The binder covered a largely helical surface of NusB, a bacterial transcription antitermination protein, where tyrosines and other hydrophobic side chains lay among charged ones. It was a 65-residue minibinder that met this surface mainly through helices 1 and 3. Every structure and every effect on binding described here was computed, not measured.

Target sequence: MSGSSRHLARRAAIQALYQWEMTQQPRLEIEKYFLADDRLKKTDNAYFQELIREIPRLVEDIDSSLLPYIDRDIALIDPIEKAVLRLAAYELIHHAEIPYRVVLNEAIELSRTYGSDNGYRFVNGILDKMGAEVRSIEAAANQ

Starting binder sequence: MMGKKDVIILKELIPNSEEFEKLKKKIDKKFDEEKKKKGVDDPDSKKLYKEVLRELMKKFFDSKR

Predicted structure:
């Protein structure tokens, strides 16, 4: 049940985080824009709201956690890939109850959804390394 | 020209097709004008495109307030 509605929440959150990065609008205005239409009907709205509140609030900490695994200036990363990386990193760090494999698979699917030719490989490489460290006990148990 | 992945996500952000097409046309036109004016070629054209996209998205979403 919640897996499908959480996937939709992540998808909407990527859209909102992209809007946030591109426009620099306040988070509250972006949230209002998304909630005004009924397009979030089958979405886990509480999770969507958590993502778009917490990820911007923690963005400096999240970006710092990603930085050791990134081979370029984070400012130069495409906004779509950046949004996906930020969401996945947030889940790896703050949602230990979400299995590591689920976090990675969801991030790859989101990257593919928006038509990035090589973006999903970039995302996968970073999160595979970060996940191996942040979730080392879980990763070791499954290997 | 607007990148394939920006088209997909912007279309989802702006479900009204008339509004989306109007914005897309403004972005493409402004980018072509700025490209000619500044004389940029690849690879700098991607950076210019993103600057135009940011500017016009901000204007669009500010008007939706």
């Amino acid at each position: 049940m919640s897996g499908s509605s959480r996937h939709l929440a992540r998808r909407a959150a990527i859209q909102a985080l992209y809007q946030w990065e591109m426009t620099q609008q306040p988070r509250l205005e972006i949230e209002k824009y998304f909630l005004a239409d009924d397009r979030l009907k089958k979405t886990d709205n509480a999770y969507f709201q958590e993502l778009i509140r917490e990820i911007p609030r923690l963005v400096e900490d999240i970006d710092s956690s990603l930085l050791p695994y990134i081979d370029r200036d984070i400012a130069l990363i495409d906004p779509i890939e950046k949004a996906v990386l930020r969401l996945a990193a947030y889940e790896l760090i703050h949602h230990a109850e979400i299995p590591y494999r689920v976090v990675l698979n969801e991030a790859i699917e989101l990257s593919r959804t928006y038509g990035s030719d090589n973006g999903y490989r970039f995302v996968n490489g970073i999160l595979d390394k970060m996940g191996a460290e942040v979730r080392s006990i879980e990763a070791a148990a499954n290997q | 020209m607007m990148g394939k992945k920006d088209v997909i996500i912007l279309k989802e952000l702006i479900p009204n097709s008339e509004e989306f097409e109007k914005l897309k046309k403004k972005i493409d036109k402004k980018f072509d004008e700025e490209k000619k004016k500044k004389g940029v070629d690849d690879p700098d054209s991607k950076k210019l495109y993103k600057e135009v996209l940011r500017e016009l998205m901000k204007k669009f979403f500010d008007s939706k307030r």

Each trial mutated the working design, the best binder found up to that point.

## Trial 1: Positions 12 and 13

E12N replaced a glutamate that formed a salt bridge with the target's Arg11 and hydrogen bonds with its Gln15 and Tyr114. L13A shortened a leucine nestled among the target's Gln15, Tyr18, Gln19 and Phe34. Computed binding fell sharply, and the binder could not be placed reliably. Losing the charge, the hydrophobic bulk or both may have been responsible.

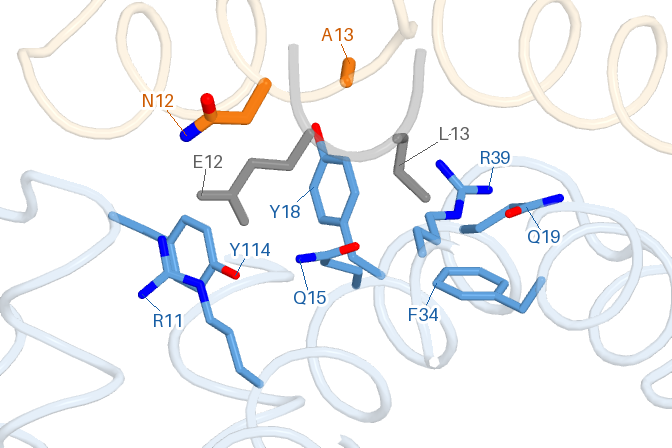
L13A and E12N laid onto the earlier pose near target Arg11, Gln15 and Phe34, with old side chains gray, new ones orange and target residues blue. Throughout, dashed lines are the polar contacts of just the one model drawn; only those that persist from model to model count as bonds in the text.

## Trial 2: Positions 5, 12, 58 and 61

K5L removed a lysine paired with the target's Asp78 and Glu81, and E12W removed the partner of its Arg11. K58N and F61Y changed residues lying against the target's Thr23 and its Gln19 and Tyr33, respectively. The modelled interaction became far weaker, with no dependable pose. Giving up salt bridges at both helix 1 positions was a plausible cause.

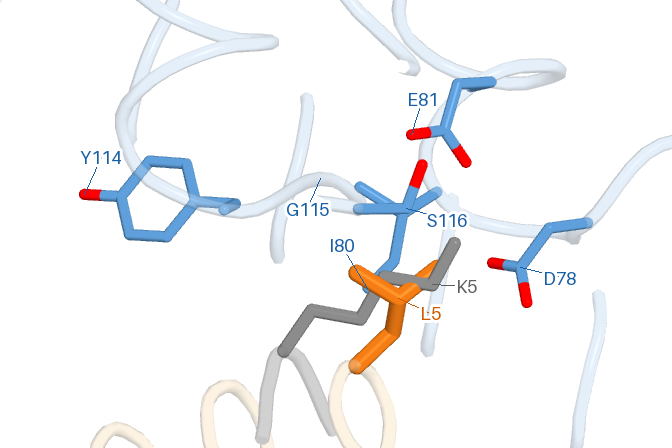
K5L beside target Asp78, Ile80 and Glu81.

## Trial 3: Positions 4 and 13

K4H altered a lysine with no steady target contact, while L13T replaced the leucine beside the target's Tyr18 and Phe34. Computed binding dropped steeply, leaving the pose uncertain. Suspicion fell mainly on threonine, which is smaller and more polar than leucine.

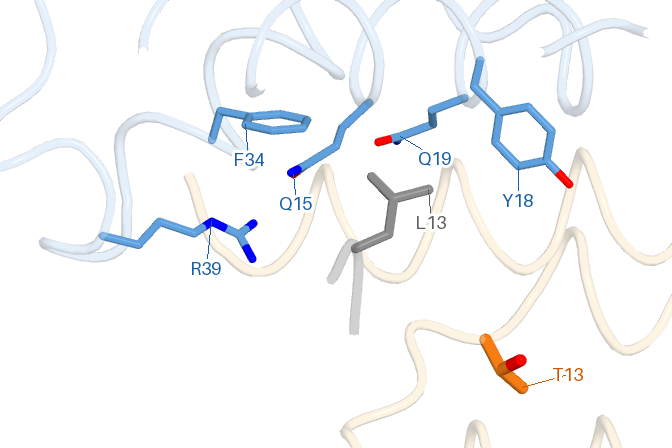
L13T laid onto the earlier pose near target Gln15, Tyr18 and Phe34.

## Trial 4: Positions 4, 14, 50 and 54

K4N and I14L changed residues with little or no target contact. K50E and R54L replaced the salt-bridge partners of the target's Asp78 and Glu21, respectively. The result was a far weaker modelled interaction and no trustworthy placement. The new glutamate may have repelled Asp78, although no mutation was tested alone.

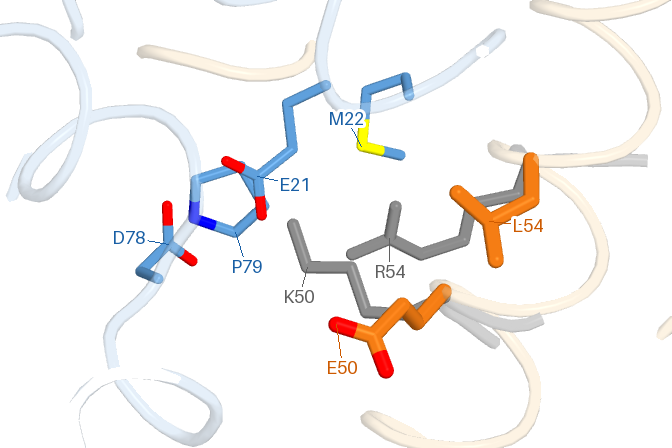
R54L and K50E laid onto the earlier pose near target Glu21, Met22 and Asp78.

## Trial 5: Positions 9 and 13

I9M replaced an isoleucine seated among the target's Ile14, Gln15, Tyr18, Ile80 and Tyr114, and L13N replaced the leucine a helical turn away. Computed binding went far down, and no pose was convincing. Flexible methionine and polar asparagine probably suited this largely hydrophobic patch less well.

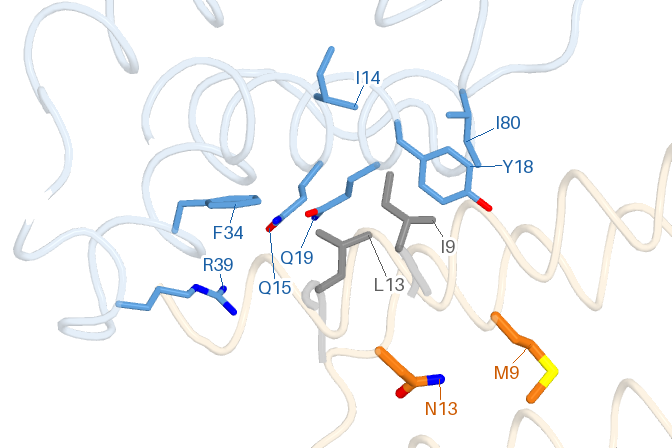
L13N and I9M laid onto the earlier pose near target Tyr18, Phe34 and Ile80.

## Trial 6: Positions 13, 54, 57 and 58

L13T returned alongside R54M, M57E and K58L. In helix 3, Arg54 had paired with the target's Glu21, Met57 had rested on its Tyr18, Met22 and Thr23, and Lys58 had touched its Thr23. The modelled interaction weakened greatly, and the binder's position was unresolved. Both helices had traded a hydrophobic contact residue for a polar one, a likely liability.

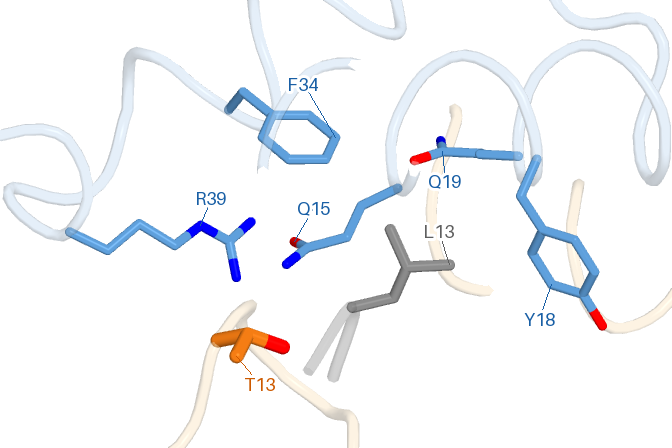
L13T laid onto the earlier pose beside target Tyr18, Gln19 and Phe34.

## Trial 7: Positions 8 and 53

I8Q and L53V changed residues lying against the target's Tyr114 and Met22, respectively. Computed binding stayed about level, and neither mutation was kept. Both new side chains retained those contacts, although the binder's Asp62 lost its hydrogen bond to the target's Gln25. The two positions appeared to allow some variation.

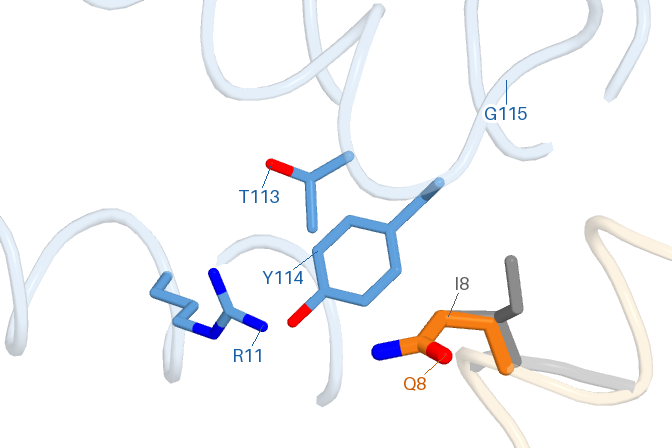
I8Q near target Thr113 and Tyr114.

## Trial 8: Positions 5, 6, 8 and 61

K5E reversed the charge facing the target's Asp78 and Glu81, and D6A removed a hydrogen-bond partner of its Tyr18. I8M and F61Y changed residues touching the target's Tyr114 and Tyr33, respectively. A large fall in computed binding followed. Met8 and Tyr61 still met the target, but Glu5 sat close to the like-charged Asp78 and Ala6 only grazed the target's Ile80. Repulsion and the missing hydrogen bond were the likeliest explanations.

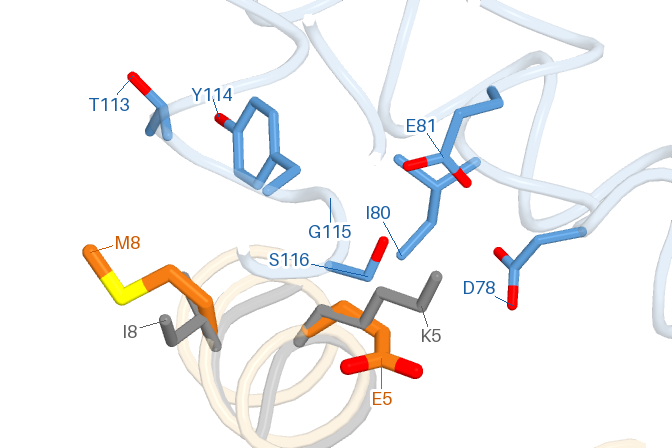
K5E and I8M near target Asp78, Glu81 and Tyr114.

## Trial 9: Positions 53 and 54

L53I and R54M altered residues touching the target's Met22; the arginine also bonded to the side chain and backbone of its Glu21. The modelled interaction was essentially unchanged, so the starting sequence remained the working design. Both replacements still touched Met22, and the binder's Lys50 picked up a salt bridge to Glu21, perhaps compensating for the arginine.

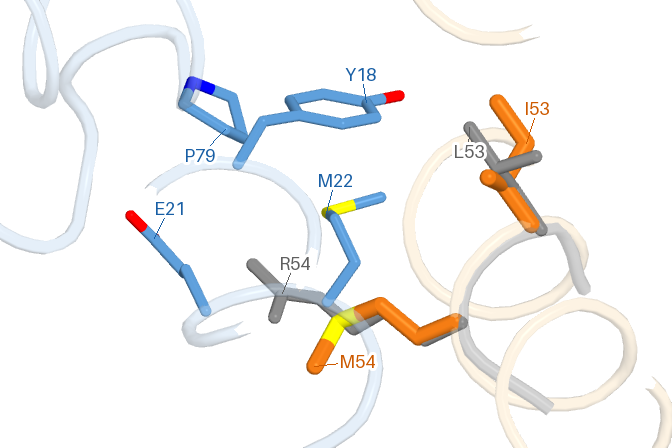
R54M and L53I beside target Glu21 and Met22.

## Trial 10: Positions 5, 12, 13 and 53

K5Y and E12Q removed the charges paired with the target's Asp78 and Arg11. L13M and L53F replaced leucines against its Phe34 and Met22, respectively. Computed binding declined heavily, without a reliable pose. Lost charge pairing and altered side-chain shape could both have contributed.

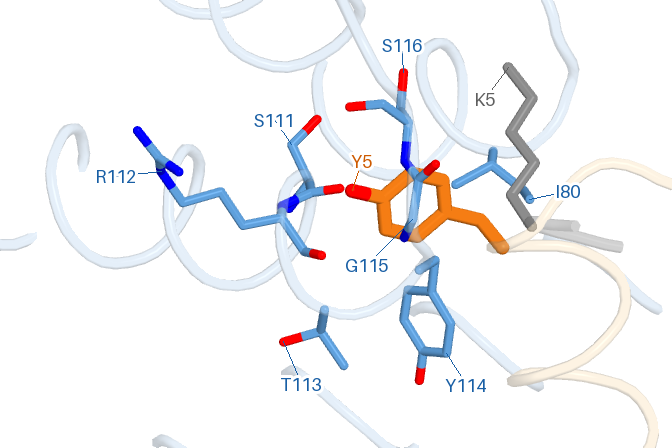
K5Y laid onto the earlier pose near target Ile80, Tyr114 and Ser116.

## Trial 11: Positions 8 and 12

I8K replaced the isoleucine on the target's Tyr114, and E12D shortened the acid that bonded to its Arg11, Gln15 and Tyr114. The modelled interaction got stronger, and this variant became the working design. Lys8 still lay against Tyr114, as the hydrocarbon stem of a lysine allows. Asp12 kept the salt bridge and the hydrogen bond to Tyr114, while touching Gln15 without bonding to it. The contacts did not clearly explain the gain, and neither mutation could be credited alone.

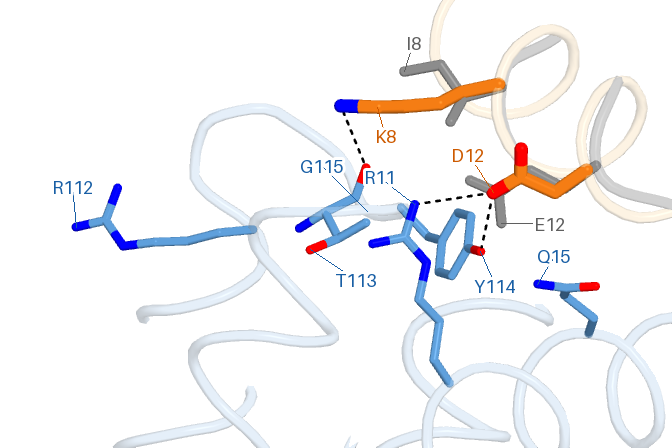
E12D and I8K near target Arg11, Gln15 and Tyr114.

## Trial 12: Positions 12 and 62

D12Y replaced the aspartate bonded to the target's Arg11 and Tyr114, while D62P changed a residue that only brushed its Gln25. Computed binding went down sharply. Tyr12 lay against the target's Gln15 and Arg39, having lost both former bonds, and Pro62 remained peripheral. The missing acid was the likelier cause, though proline may also have disturbed helix 3.

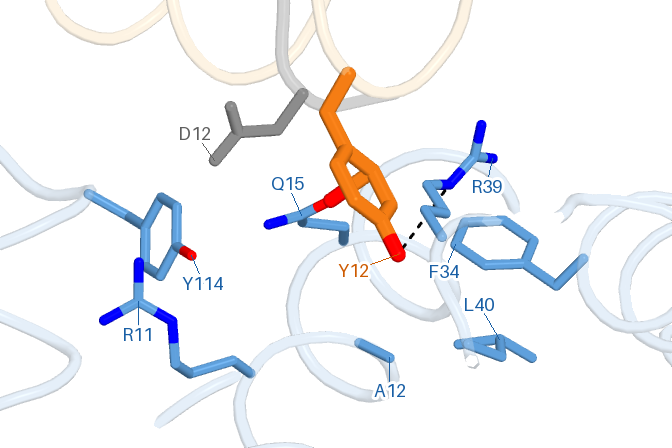
D12Y among target Arg11, Gln15, Arg39 and Tyr114.

## Trial 13: Positions 6, 10, 12 and 58

D6K and L10H changed residues that hydrogen-bonded to and skimmed the target's Tyr18, respectively. D12H removed the acid facing its Arg11, and K58Y replaced the lysine on its Thr23. The modelled interaction grew much weaker, and no pose could be trusted. The result again suggested a need for negative charge at position 12, without isolating it.

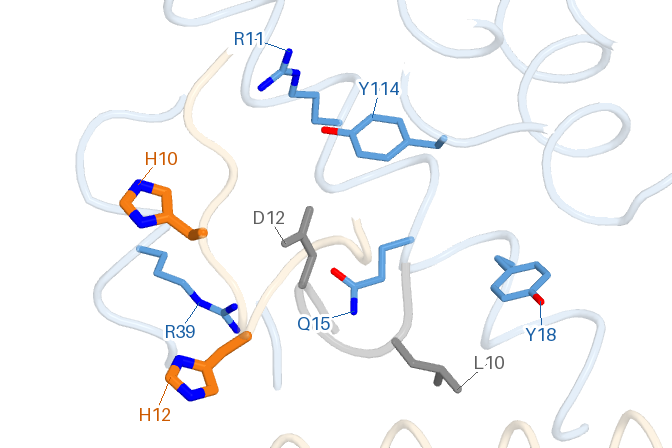
D12H and L10H near target Arg11, Tyr18 and Tyr114.

## Trial 14: Positions 46 and 50

K46R changed a lysine that made no lasting target contact, and K50L removed a salt bridge to the target's Asp78. Computed binding dropped a long way, and the binder's placement became uncertain. The lost bridge was the visible change, but an indirect effect of the arginine could not be excluded.

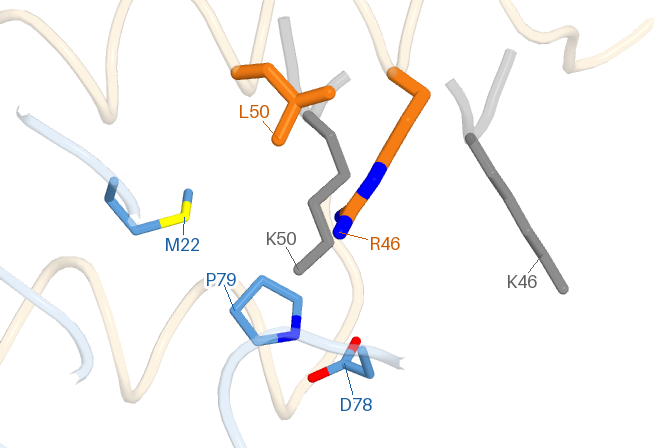
K50L and K46R laid onto the earlier pose near target Met22, Asp78 and Pro79.

## Trial 15: Positions 13, 14, 57 and 62

L13S replaced the leucine against the target's Phe34, and M57F the methionine against its Tyr18, Met22 and Thr23. I14L and D62F altered residues at the fringe, near the target's Tyr33 and Gln25. The modelled interaction was greatly weakened, with no credible pose. Serine probably left a gap, and the rigid ring at position 57 may have fitted poorly.

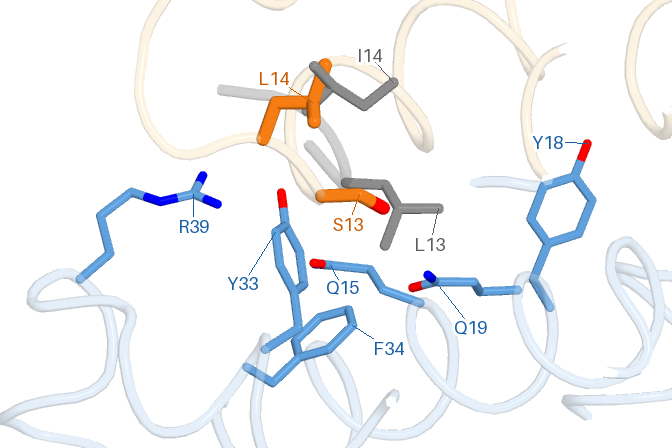
L13S and I14L near target Gln15, Tyr33 and Phe34.

## Trial 16: Positions 5, 9, 13 and 58

K5H changed a lysine then resting on the target's Tyr114, Gly115 and Ser116. I9L and L13F replaced the hydrophobic pair flanking its Gln15, and K58N the lysine on its Thr23. Computed binding fell substantially, and the binder shifted. Phe13 took over contacts with the target's Tyr18 and Ile80, Leu9 retained only Tyr114, and His5 made only glancing contact. Asn58 bonded to Tyr18, but helix 3 lost links to the target's Glu21 and Asp78. The bulky phenylalanine may have pushed the binder out of register.

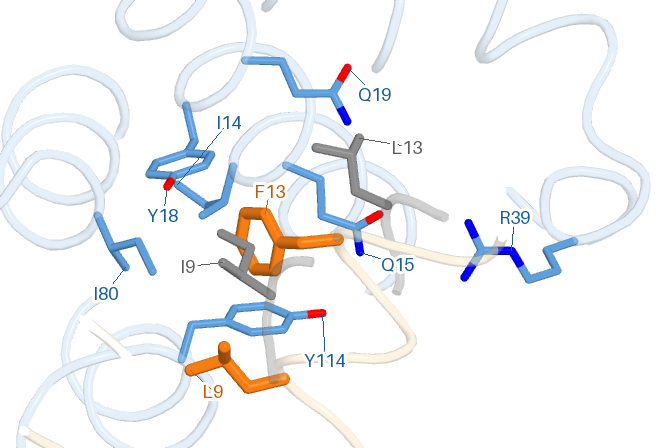
L13F and I9L among target Gln15, Tyr18, Ile80 and Tyr114.

## Trial 17: Positions 4, 13, 50 and 65

L13I reshaped the residue touching the target's Gln15, Gln19 and Phe34, and K50L removed the bridge to its Asp78. K4E and R65Q changed residues with little or no target contact. Computed binding went up, and all four mutations entered the working design.

Ile13 touched the target's Gln15, Tyr18 and Phe34 and preserved backbone hydrogen bonds to its Tyr33 and Arg39. Leu50 settled against the target's Pro79, while the binder's Lys5 and Leu10 gained contact with Asp78 and Tyr18, respectively. Glu4 and Gln65 stayed peripheral. Better hydrophobic fit was a plausible reason, but K50L had also appeared in trial 14, so its effect evidently depended on, or was outweighed by, the accompanying mutations.

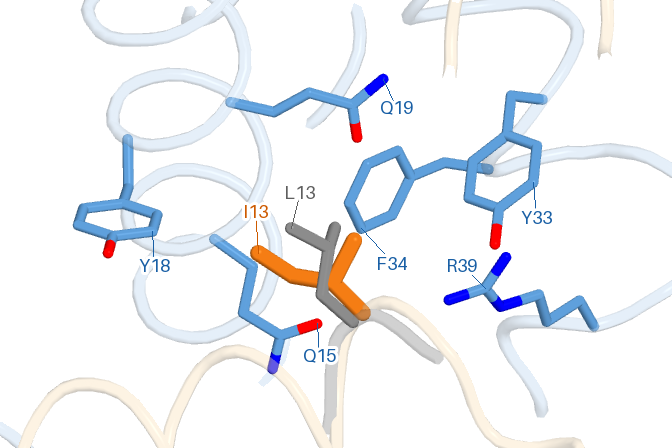
L13I among target Gln15, Tyr18, Tyr33 and Phe34.

## Trial 18: Positions 43 and 45

P43A and S45R changed residues early in helix 3, neither in steady contact with the target. The modelled interaction became much weaker, and the pose was no longer reliable. Direct contacts offered no explanation. Proline and serine often favor the start of a helix, so the binder's own fold may have suffered.

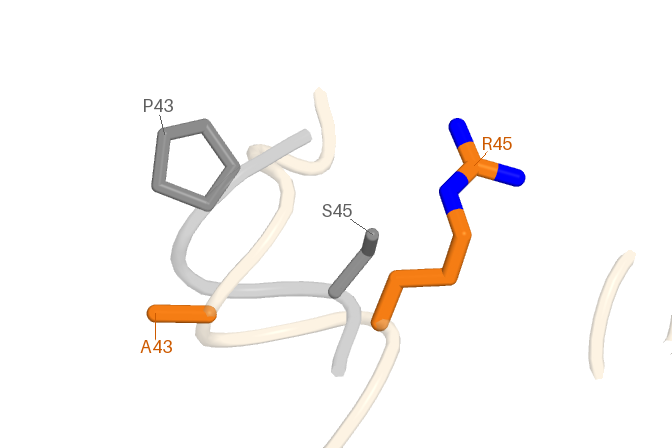
P43A and S45R laid onto the earlier pose, with no target residue close enough to be drawn.

## Trial 19: Positions 50 and 57

L50D replaced the leucine on the target's Pro79, and M57E the methionine on its Tyr18, Met22 and Thr23. Computed binding plunged, leaving no well-defined pose. Both mutations put acids against largely nonpolar surface, where shedding water would probably be costly, and the target's Asp78 and Glu21 may have added repulsion.

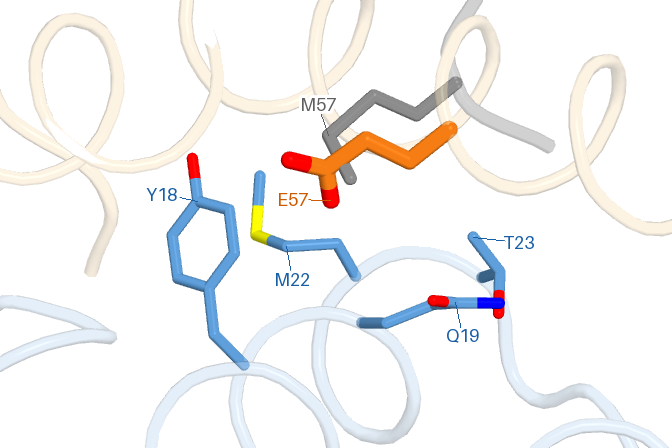
M57E laid onto the earlier pose near target Tyr18, Met22 and Thr23.

## The final design

The best design came from trial 17 and carried K4E, I8K, E12D, L13I, K50L and R65Q. Its computed binding was far above that of the start, and its interface was predicted with confidence.

Final binder sequence: MMGEKDVKILKDIIPNSEEFEKLKKKIDKKFDEEKKKKGVDDPDSKKLYLEVLRELMKKFFDSKQ

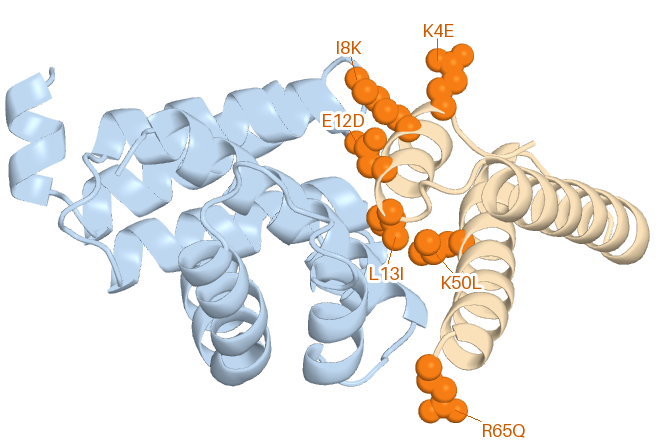
The whole final complex, with the target pale blue, the binder pale orange and side chains that differ from the start as orange spheres.

## What the target wants

The predictions favored a hydrophobic center on helix 1: isoleucine at position 9 against the target's Tyr18, Ile80 and Tyr114, and isoleucine or leucine at 13 against its Phe34. Around this center they favored an acid at 12 for the target's Arg11, lysine at 5 near its Asp78, and aspartate at 6 for its Tyr18. Position 8 accepted isoleucine, glutamine or lysine against Tyr114.

On helix 3, the favored design placed Leu53 and Met57 over the target's Met22, Phe61 against its Gln19 and Tyr33, and Leu50 against its Pro79. The salt bridges from binder positions 50 and 54 were each dispensable in some settings.

The predictions argued against small, polar or aromatic residues at 13, loss of the acid at 12, acids at 5, 50 or 57, and replacing the binder's Pro43 and Ser45 together. Because every trial combined mutations, these preferences remained inferences about predicted binding.